Designing a minibinder against a bacterial iron-containing alcohol dehydrogenase

Target, an iron-containing alcohol dehydrogenase from bacteria: MPTGGDAQVREAMMLAATQADIAFSNSSVALVHGVSRPIGAHFHIAHGLSNAMLFPAVTAFSVHAAPGRYADCARALGAAAITDGDTAAADKLVDALGSLCRDLAVPTPHDYGIDQDEWNCLTPIMAEQALASGSPANNPVVPTADEILELYSRIYA

Starting minibinder: SNLSPEEKAAVRLRFKLYGLMYYMNLQAIEEDPDDEGAKEAAEQYMEAFKQLIEDHPEEYEAFMNQ

Folding the sequences together gives this model.
């Protein structure tokens, strides 16, 4: 496949996304979107950057409630071997997302320059905004506002 | 290829994850066409995907031929 032309690359990325979406079919990525939007709204961070900041933490949260589904996802993506047990497979998925963030040099909100007092001030309303969006309802586990606040606290670093 | 089977699997996984991140942002743009952050992110994931193709052309061809 030639690397020229954005249209050809977009088709390759659509194939890649379809394979990943099939792997995530029982484990949904909608929570990442839902918790990501308030970060952009309040701190003007690009949506894809905020998705990347949250993806490993949100997945780790969801694994605790649905380890079998995320293990199946890990095996389907190729992040885990078919012979891995569910705990090991799900852990490998979270590790793969962490590696993705390192490859892309994804900063934490702290490294990005967000003031900690400002972050702590706004994250309670951000957690309510994330729940109100409706996207969290599609996750294998629907978090409470306090659980979303904990996710925001964990990623601040 | 000079890559081990594990390294090849890691490259294939990266194609899938970069594609996923790209399309998450396309969905955001479809919901809000004025979302400049999602547009910028989609461009960044496309450029990362292009770089991965250039770095691993044999793995890209294998990925596309499944």
């Amino acid at each position: 496949m030639p690397t020229g032309g954005d249209a050809q690359v977009r088709e390759a990325m659509m194939l890649a996304a379809t394979q990943a979406d099939i792997a995530f079919s029982n484990s949904s990525v909608a929570l990442v979107h839902g918790v990501s939007r308030p970060i952009g709204a309040h701190f003007h961070i690009a949506h894809g950057l905020s998705n990347a900041m949250l993806f490993p933490a949100v997945t780790a949260f969801s694994v605790h409630a649905a380890p079998g589904r995320y293990a199946d996802c890990a095996r389907a993506l190729g992040a885990a071997a078919i012979t891995d047990g569910d705990t090991a497979a799900a852990d490998k998925l979270v590790d793969a997302l962490g590696s993705l963030c390192r490859d892309l040099a994804v900063p934490t909100p702290h490294d990005y320059g967000i003031d900690q007092d400002e972050w702590n001030c706004l994250t309670p309303i951000m957690a309510e905004q994330a729940l109100a969006s409706g996207s969290p309802a599609n996750n294998p586990v629907v978090p409470t506002a306090d659980e979303i606040l904990e996710l925001y606290s964990r990623i601040y670093a | 290829s000079n890559l081990s089977p594990e390294e090849k699997a890691a490259v294939r996984l990266r194609f899938k994850l970069y594609g996923l991140m790209y399309y998450m942002n396309l969905q955001a743009i479809e919901e809000d066409p004025d979302d400049e952050g999602a547009k910028e992110a989609a461009e960044q994931y496309m450029e990362a995907f292009k770089q991965l193709i250039e770095d691993h052309p044999e793995e890209y061809e294998a990925f596309m031929n499944q």

All structures and binding outcomes described here are computed, and none has been measured.

What does the first round, Leu13→Val + Asn25→Ala + Tyr45→Phe + Glu54→Lys, do to the starting binder? The result is superior by the score and becomes the best design so far, so all four substitutions are carried forward. On the binder's first helix, Val13 keeps leucine's contacts with target Leu77 and Ala79 and adds Gly78, while binder Leu17 gains target Leu77 and Ala96. Ala25 and Phe45 give up hydrogen bonds to the backbone of target Gly48, though Phe45 still meets target Leu104. Position 54 has no lasting contact before or after. Better nonpolar packing may outweigh the lost bonds, but no single substitution can take the credit.

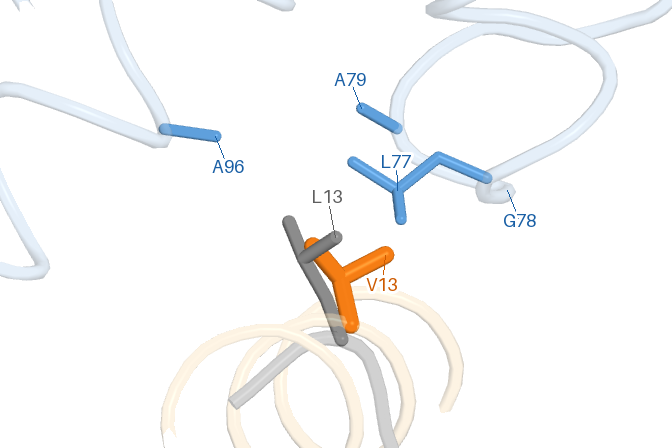
Leu13→Val beside target Leu77, Gly78, Ala79 and Ala96, with the old side chain gray, the new one orange and the target's residues blue. These views use one predicted model apiece and draw its polar contacts as dashes; only those that persist from model to model count as bonds in the text.

How does Lys16→Thr fare on the first helix? It is predicted to be strongly deleterious. Lysine lies against target Gln19 and Leu77 and hydrogen-bonds to the Leu77 backbone. Threonine touches both residues and adds target Ala20, but loses the bond. Lysine's long reach and terminal amino group probably matter more than the extra packing.

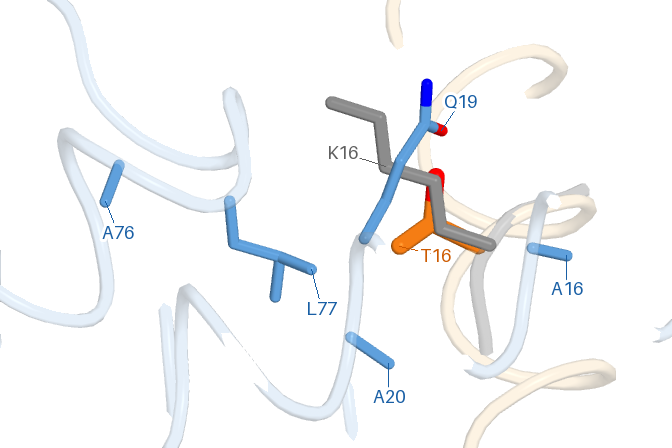
Lys16→Thr with target Ala16, Gln19, Ala20, Ala76 and Leu77.

What comes of Tyr22→Phe? The substitution is predicted to be neutral and is not kept. Tyrosine on the first helix rests against target Met13, and phenylalanine meets Arg10 and Met14 as well. Either ring can cover this methionine-rich surface, which suggests that the hydroxyl contributes little.

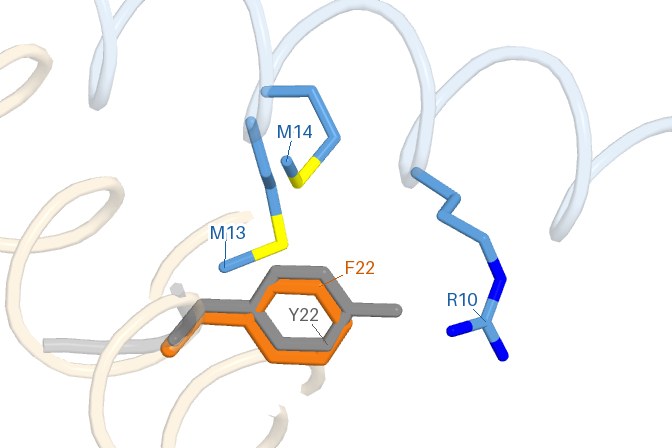
Tyr22→Phe with target Arg10, Met13 and Met14.

What happens with Leu17→Met + Leu26→Lys + Gln27→Ile + Ala28→Glu, all on the first helix? The variant is far inferior by the score to the best design so far. Leu17 sits among target Leu77, Ala96, Leu97 and Leu100; methionine loses Ala96 and extends to Phe24 and Phe55. Binder positions 26 and 27 lose faint contacts with target Met14 and His33, and Glu28 touches target His47 as alanine does. A flexible methionine may fit the hydrophobic pocket less well, but this round cannot separate the causes.

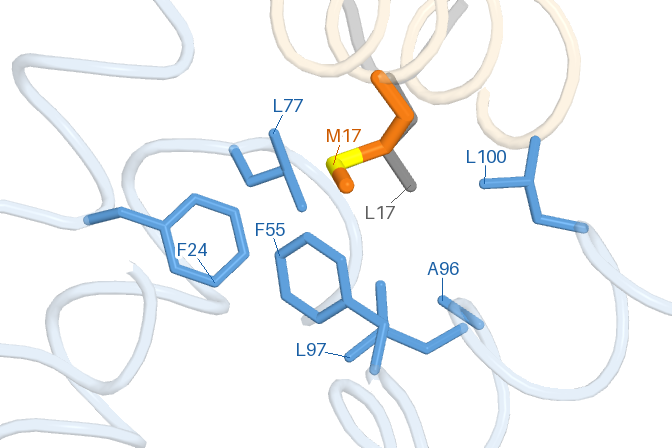
Leu17→Met among target Phe24, Phe55, Leu77, Ala96, Leu97 and Leu100.

Where does Arg14→Lys + Lys16→Trp + Tyr18→His + Leu20→Val lead? It is predicted to be highly deleterious, and the binder can no longer be placed reliably on the target. The original residues form a run of first-helix contacts: Arg14 pairs with target Asp103, Lys16 bonds to the target backbone, Tyr18 covers target Leu100, Asp103 and Leu104, and Leu20 meets target Ala20, Phe24 and Phe55. Changing size or polarity at all these sites could disturb the fit in several ways.

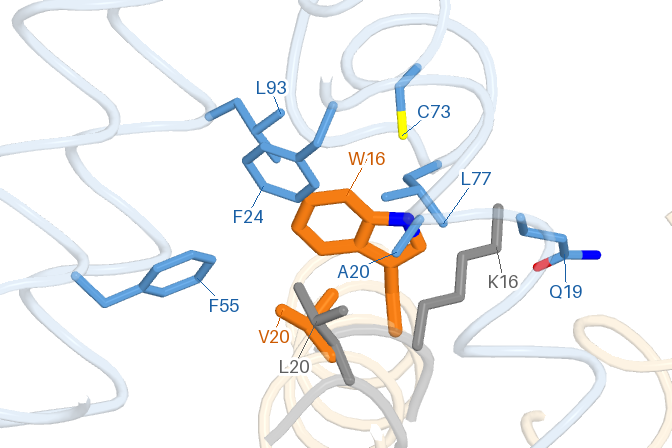
Lys16→Trp and Leu20→Val near target Gln19, Ala20, Phe24, Phe55 and Leu77.

What is the effect of Leu17→Ile alone? By the score it is greatly inferior, and the modelled binding position becomes uncertain. Isoleucine is the same size as leucine and is also hydrophobic, but it branches closer to the backbone. The pocket formed by target Leu77, Ala96, Leu97 and Leu100 therefore seems to select for shape as well as for a nonpolar side chain.

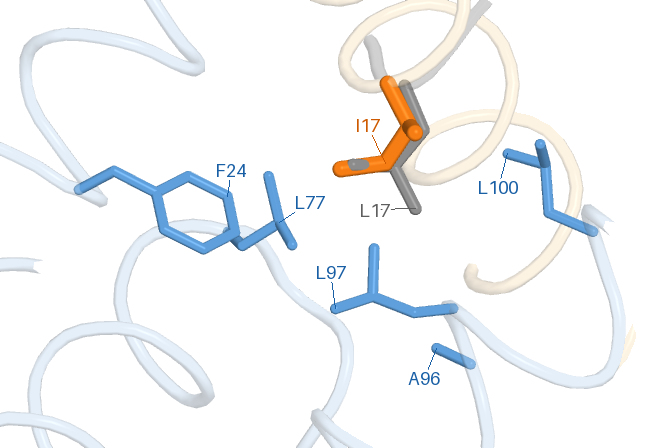
Leu17→Ile with target Phe24, Leu77, Ala96, Leu97 and Leu100.

How does the binder respond to Val13→Asp + Ala25→Asp + Phe45→Tyr + Phe63→Leu? The predicted effect is severely deleterious, with no dependable model of the complex. Aspartate brings a charge to the position where valine meets target Leu77, Gly78 and Ala79, and another to position 25, which has no steady partner. Tyr45 restores a starting residue, while Leu63 removes the third-helix ring that lies over target Leu15, Ala16 and Gln19. Charge against a nonpolar surface and a lost ring are both plausible causes.

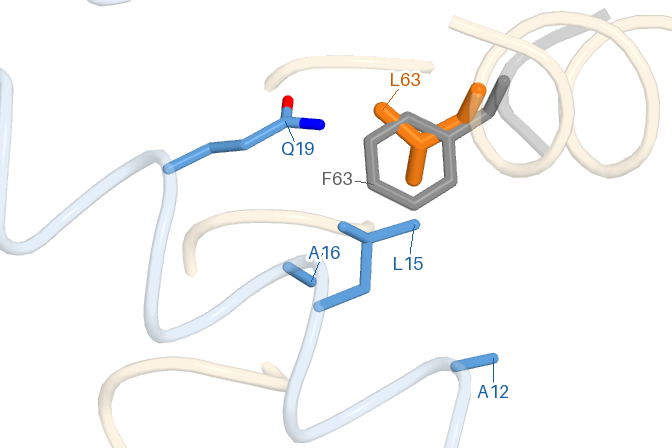
Phe63→Leu, with the variant laid onto the earlier design's pose, beside target Ala12, Leu15, Ala16 and Gln19.

What does Tyr18→Trp do? It leaves the design far inferior by the score. Both side chains reach from the first helix to target Leu100, Asp103 and Leu104, so the contacts do not explain the drop. The larger ring may fit awkwardly, or tyrosine's hydroxyl may be useful beside the aspartate.

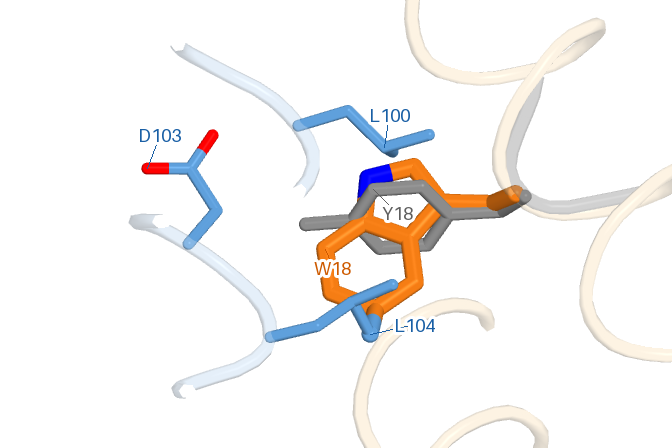
Tyr18→Trp against target Leu100, Asp103 and Leu104.

And Val13→Asn + Tyr18→Arg + Met21→Tyr + Phe63→Met? Together they are predicted to be strongly deleterious. Asn13 keeps valine's neighbors with a more polar side chain. Arg18 forms a salt bridge with target Asp103 but abandons Leu100 and Leu104, and binder Arg14 loses its own bridge. Tyr21 retains methionine's contacts with target Ala52, Phe55 and Leu100, adds Cys101, Leu104 and Val106, and bonds to the Ala52 backbone. Binder Lys16 shifts its backbone bond from target Leu77 to Ala76, and Met63 only grazes the surface that phenylalanine covers. The new interactions apparently fail to repay those displaced.

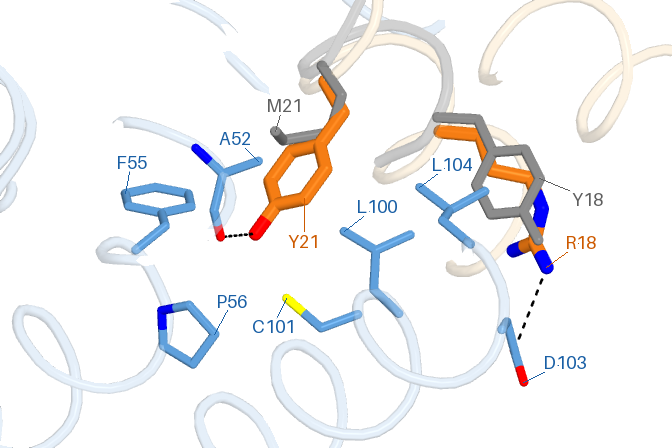
Met21→Tyr and Tyr18→Arg with target Ala52, Phe55, Leu100, Cys101, Asp103 and Leu104.

What follows from Leu17→Met + Leu26→Pro + Phe49→Met + Phe63→Tyr? The design is much inferior by the score, and its placement is unreliable. Methionine again replaces the pocket leucine, the second helix loses the Phe49 ring that meets target Ala12 and Met13, and position 63 gains a hydroxyl near target Leu15, Ala16 and Gln19. Leu26 hardly contacts the target, but proline lacks a backbone NH and could distort the first helix. Any of these may contribute.

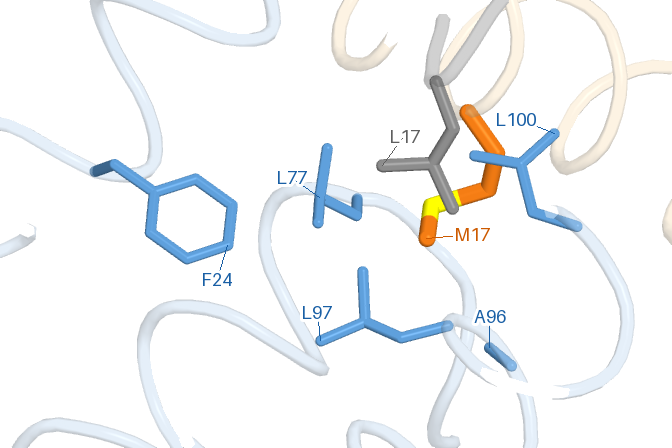
Leu17→Met near target Phe24, Leu77, Ala96, Leu97 and Leu100.

What about Gln66→Leu, at the end of the binder chain? The score is essentially unchanged, and glutamine stays. It only brushes target Gln19, and leucine finds no lasting partner, so this position seems to lie outside the working interface. Binder Tyr18 loses its contact with target Asp103 at no apparent cost.

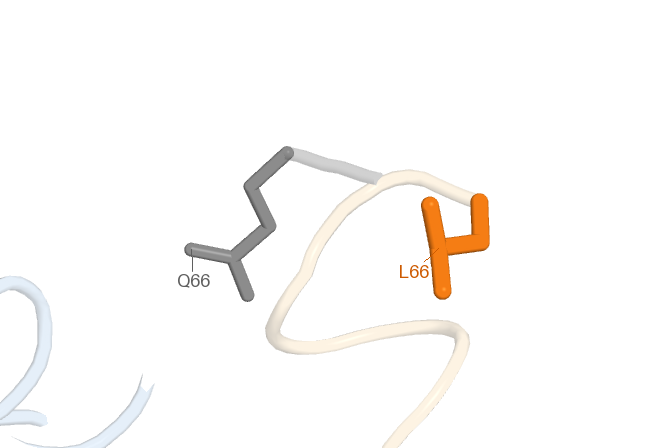
Gln66→Leu, with the old binder laid onto the new pose and no target residue close enough to be drawn.

How does Val13→Leu + Lys16→Tyr + Phe45→Tyr + Met46→Glu compare with the best design so far? It is far inferior by the score. Leu13 loses target Gly78, binder Leu17 loses target Leu77 and Ala96, and Tyr45 meets target Leu104 without regaining its original hydrogen bond. Tyr16 adds contacts with target Ala16 and Ala20 but, like threonine, lacks the bond to the Leu77 backbone. Glu46 pairs with target Arg10 while approaching the like-charged Asp6. A poorer fit around target Leu77 is a reasonable suspect, though unproven.

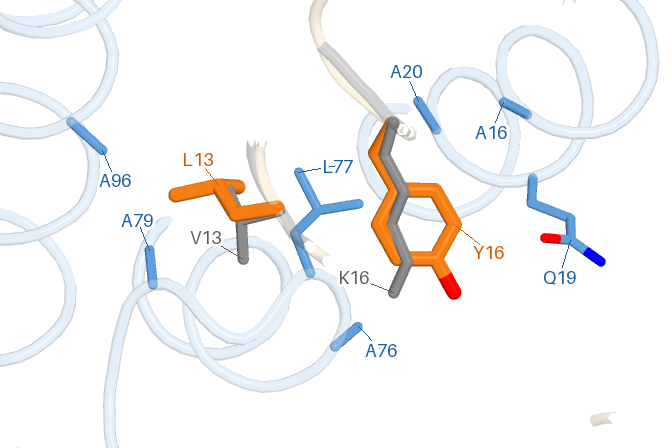
Lys16→Tyr and Val13→Leu with target Ala16, Gln19, Ala20, Leu77, Ala79 and Ala96.

What results from Ala28→Trp + Glu31→Asp + Phe45→Met + Met64→Phe? The combination is predicted to be very deleterious. Trp28 keeps alanine's contact with target His47 and adds packing and a hydrogen bond with His33, while the shorter Asp31 loses glutamate's faint touch on target Arg37. Met45 still meets target Leu104, and Phe64 still meets target Ala12 and Leu15, although binder Phe63 loses Leu15. The larger rings may crowd their surroundings, but the contacts offer no clear explanation.

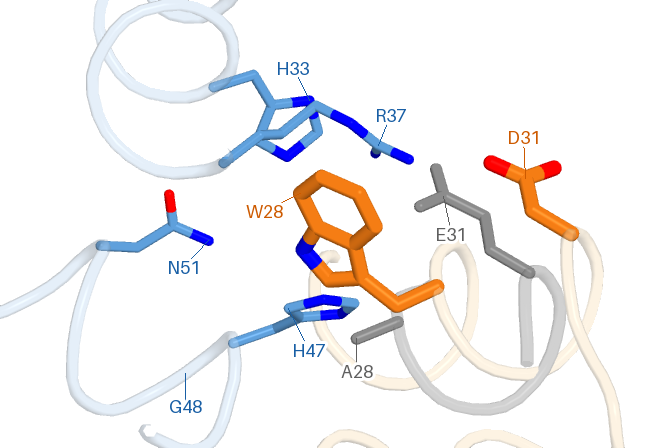
Ala28→Trp and Glu31→Asp near target His33, Arg37, His47, Gly48 and Asn51.

What is the outcome of Arg14→Thr? This lone substitution is predicted to be severely deleterious, and the complex cannot be modelled with confidence. Arginine extends from the first helix to form a salt bridge with target Asp103. Threonine is short, uncharged and less suited to a helix, so the loss probably reflects the missing bridge, perhaps along with a less stable helix.

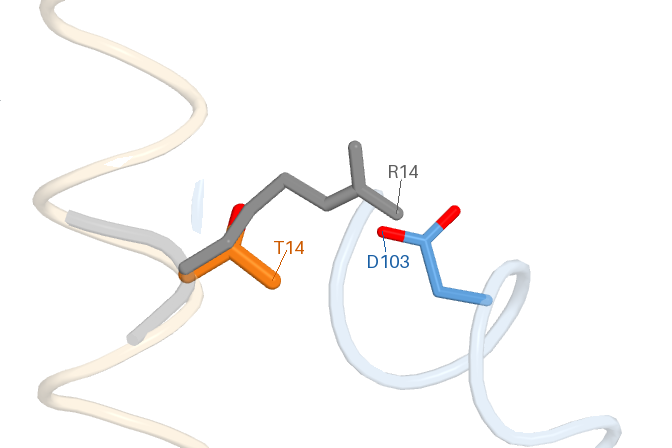
Arg14→Thr beside target Asp103.

How does Met46→Glu behave on its own? Its predicted effect is neutral, so methionine remains. On the second helix, Met46 lies against target Val9, Arg10 and Met13. Glutamate loses Val9 and forms a salt bridge with Arg10, but also sits close to the negative Asp6, and these effects may cancel. The large drop in the twelfth round thus probably involves the other substitutions made there.

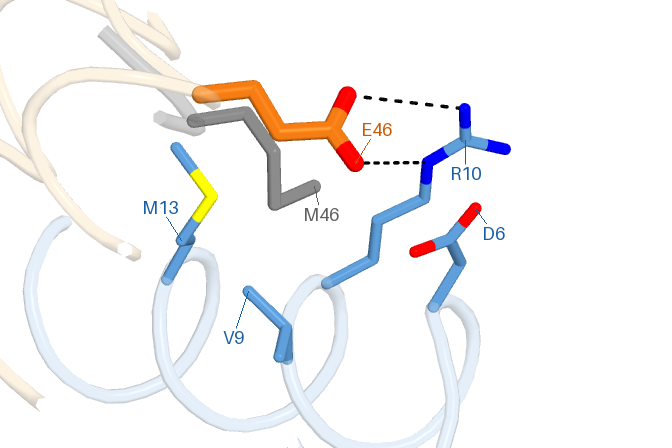
Met46→Glu with target Asp6, Val9, Arg10 and Met13.

What does Ala38→Asp do on the second helix? The variant is far superior by the score, and is carried forward as the best design so far. Alanine merely grazes target Ala46. Aspartate settles against Ala46 and His47 and hydrogen-bonds to the backbone of His47 and Gly48. Its carboxylate is well suited to accepting bonds from backbone NH groups, and it probably anchors the helix where a loop of the target runs into a helix.

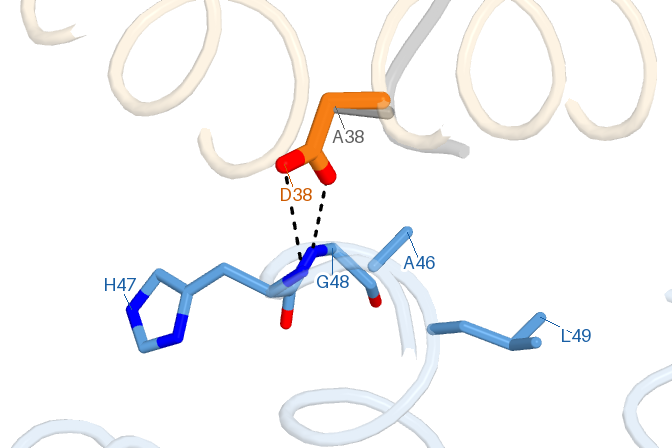
Ala38→Asp with target Ala46, His47, Gly48 and Leu49.

What comes of Ala48→Phe, further along the same helix? It is predicted to be neutral and is not adopted. Binder Ala48 scarcely reaches target Leu104, whereas phenylalanine rests against it. Binder Tyr18 and Phe45 already contact that leucine, so another ring may have little left to bury.

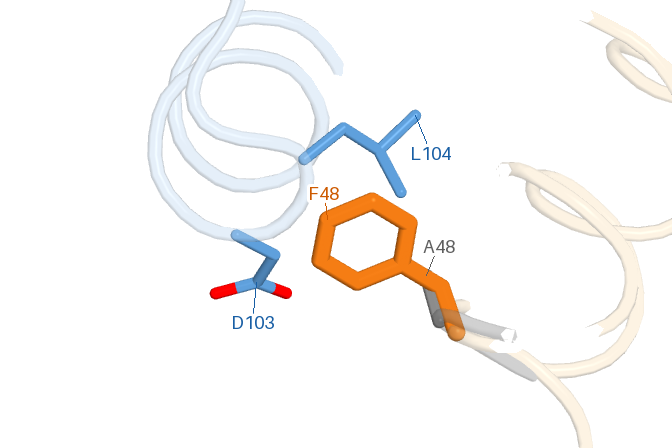
Ala48→Phe near target Asp103 and Leu104.

The best design overall comes from the sixteenth round and is far superior by the score to the start, with a confidently predicted interface. It carries Leu13→Val + Asn25→Ala + Ala38→Asp + Tyr45→Phe + Glu54→Lys.

Final minibinder: SNLSPEEKAAVRVRFKLYGLMYYMALQAIEEDPDDEGDKEAAEQFMEAFKQLIKDHPEEYEAFMNQ

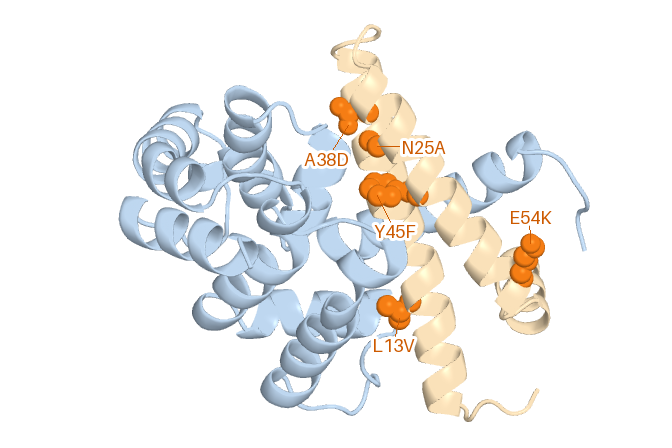
The whole final complex, with the target pale blue, the binder pale orange and the side chains that differ from the start as orange spheres.

The predictions favor a first helix with closely fitted hydrophobic side chains and well-placed polar anchors. Single substitutions support leucine at binder position 17 for the pocket around target Leu97 and Leu100, tyrosine at 18 over target Leu100 and Leu104, arginine at 14 for target Asp103, and lysine at 16 for the backbone of target Leu77. On the second helix, they favor aspartate at 38 to engage the backbone of target His47 and Gly48.

The remaining modelled interface is largely nonpolar. Binder Leu20 and Met21 meet target Phe55, Val13 lies by target Leu77 to Ala79, and Phe45 touches target Leu104. Binder Phe49 and Phe63 cover the target helix from Ala12 to Gln19. These choices are less certain, since they are varied only in combination. Binder positions 22, 46, 48 and 66 each tolerate the alternative tried alone, without predicted gain.

The predictions argue against threonine at binder position 14 or 16, isoleucine at 17 and tryptophan at 18, and more tentatively against polar residues at 13 or proline within the first helix. They favor preserving the fit of the hydrophobic center and adding hydrogen bonds to the target's backbone at its edge, over simply adding bulk.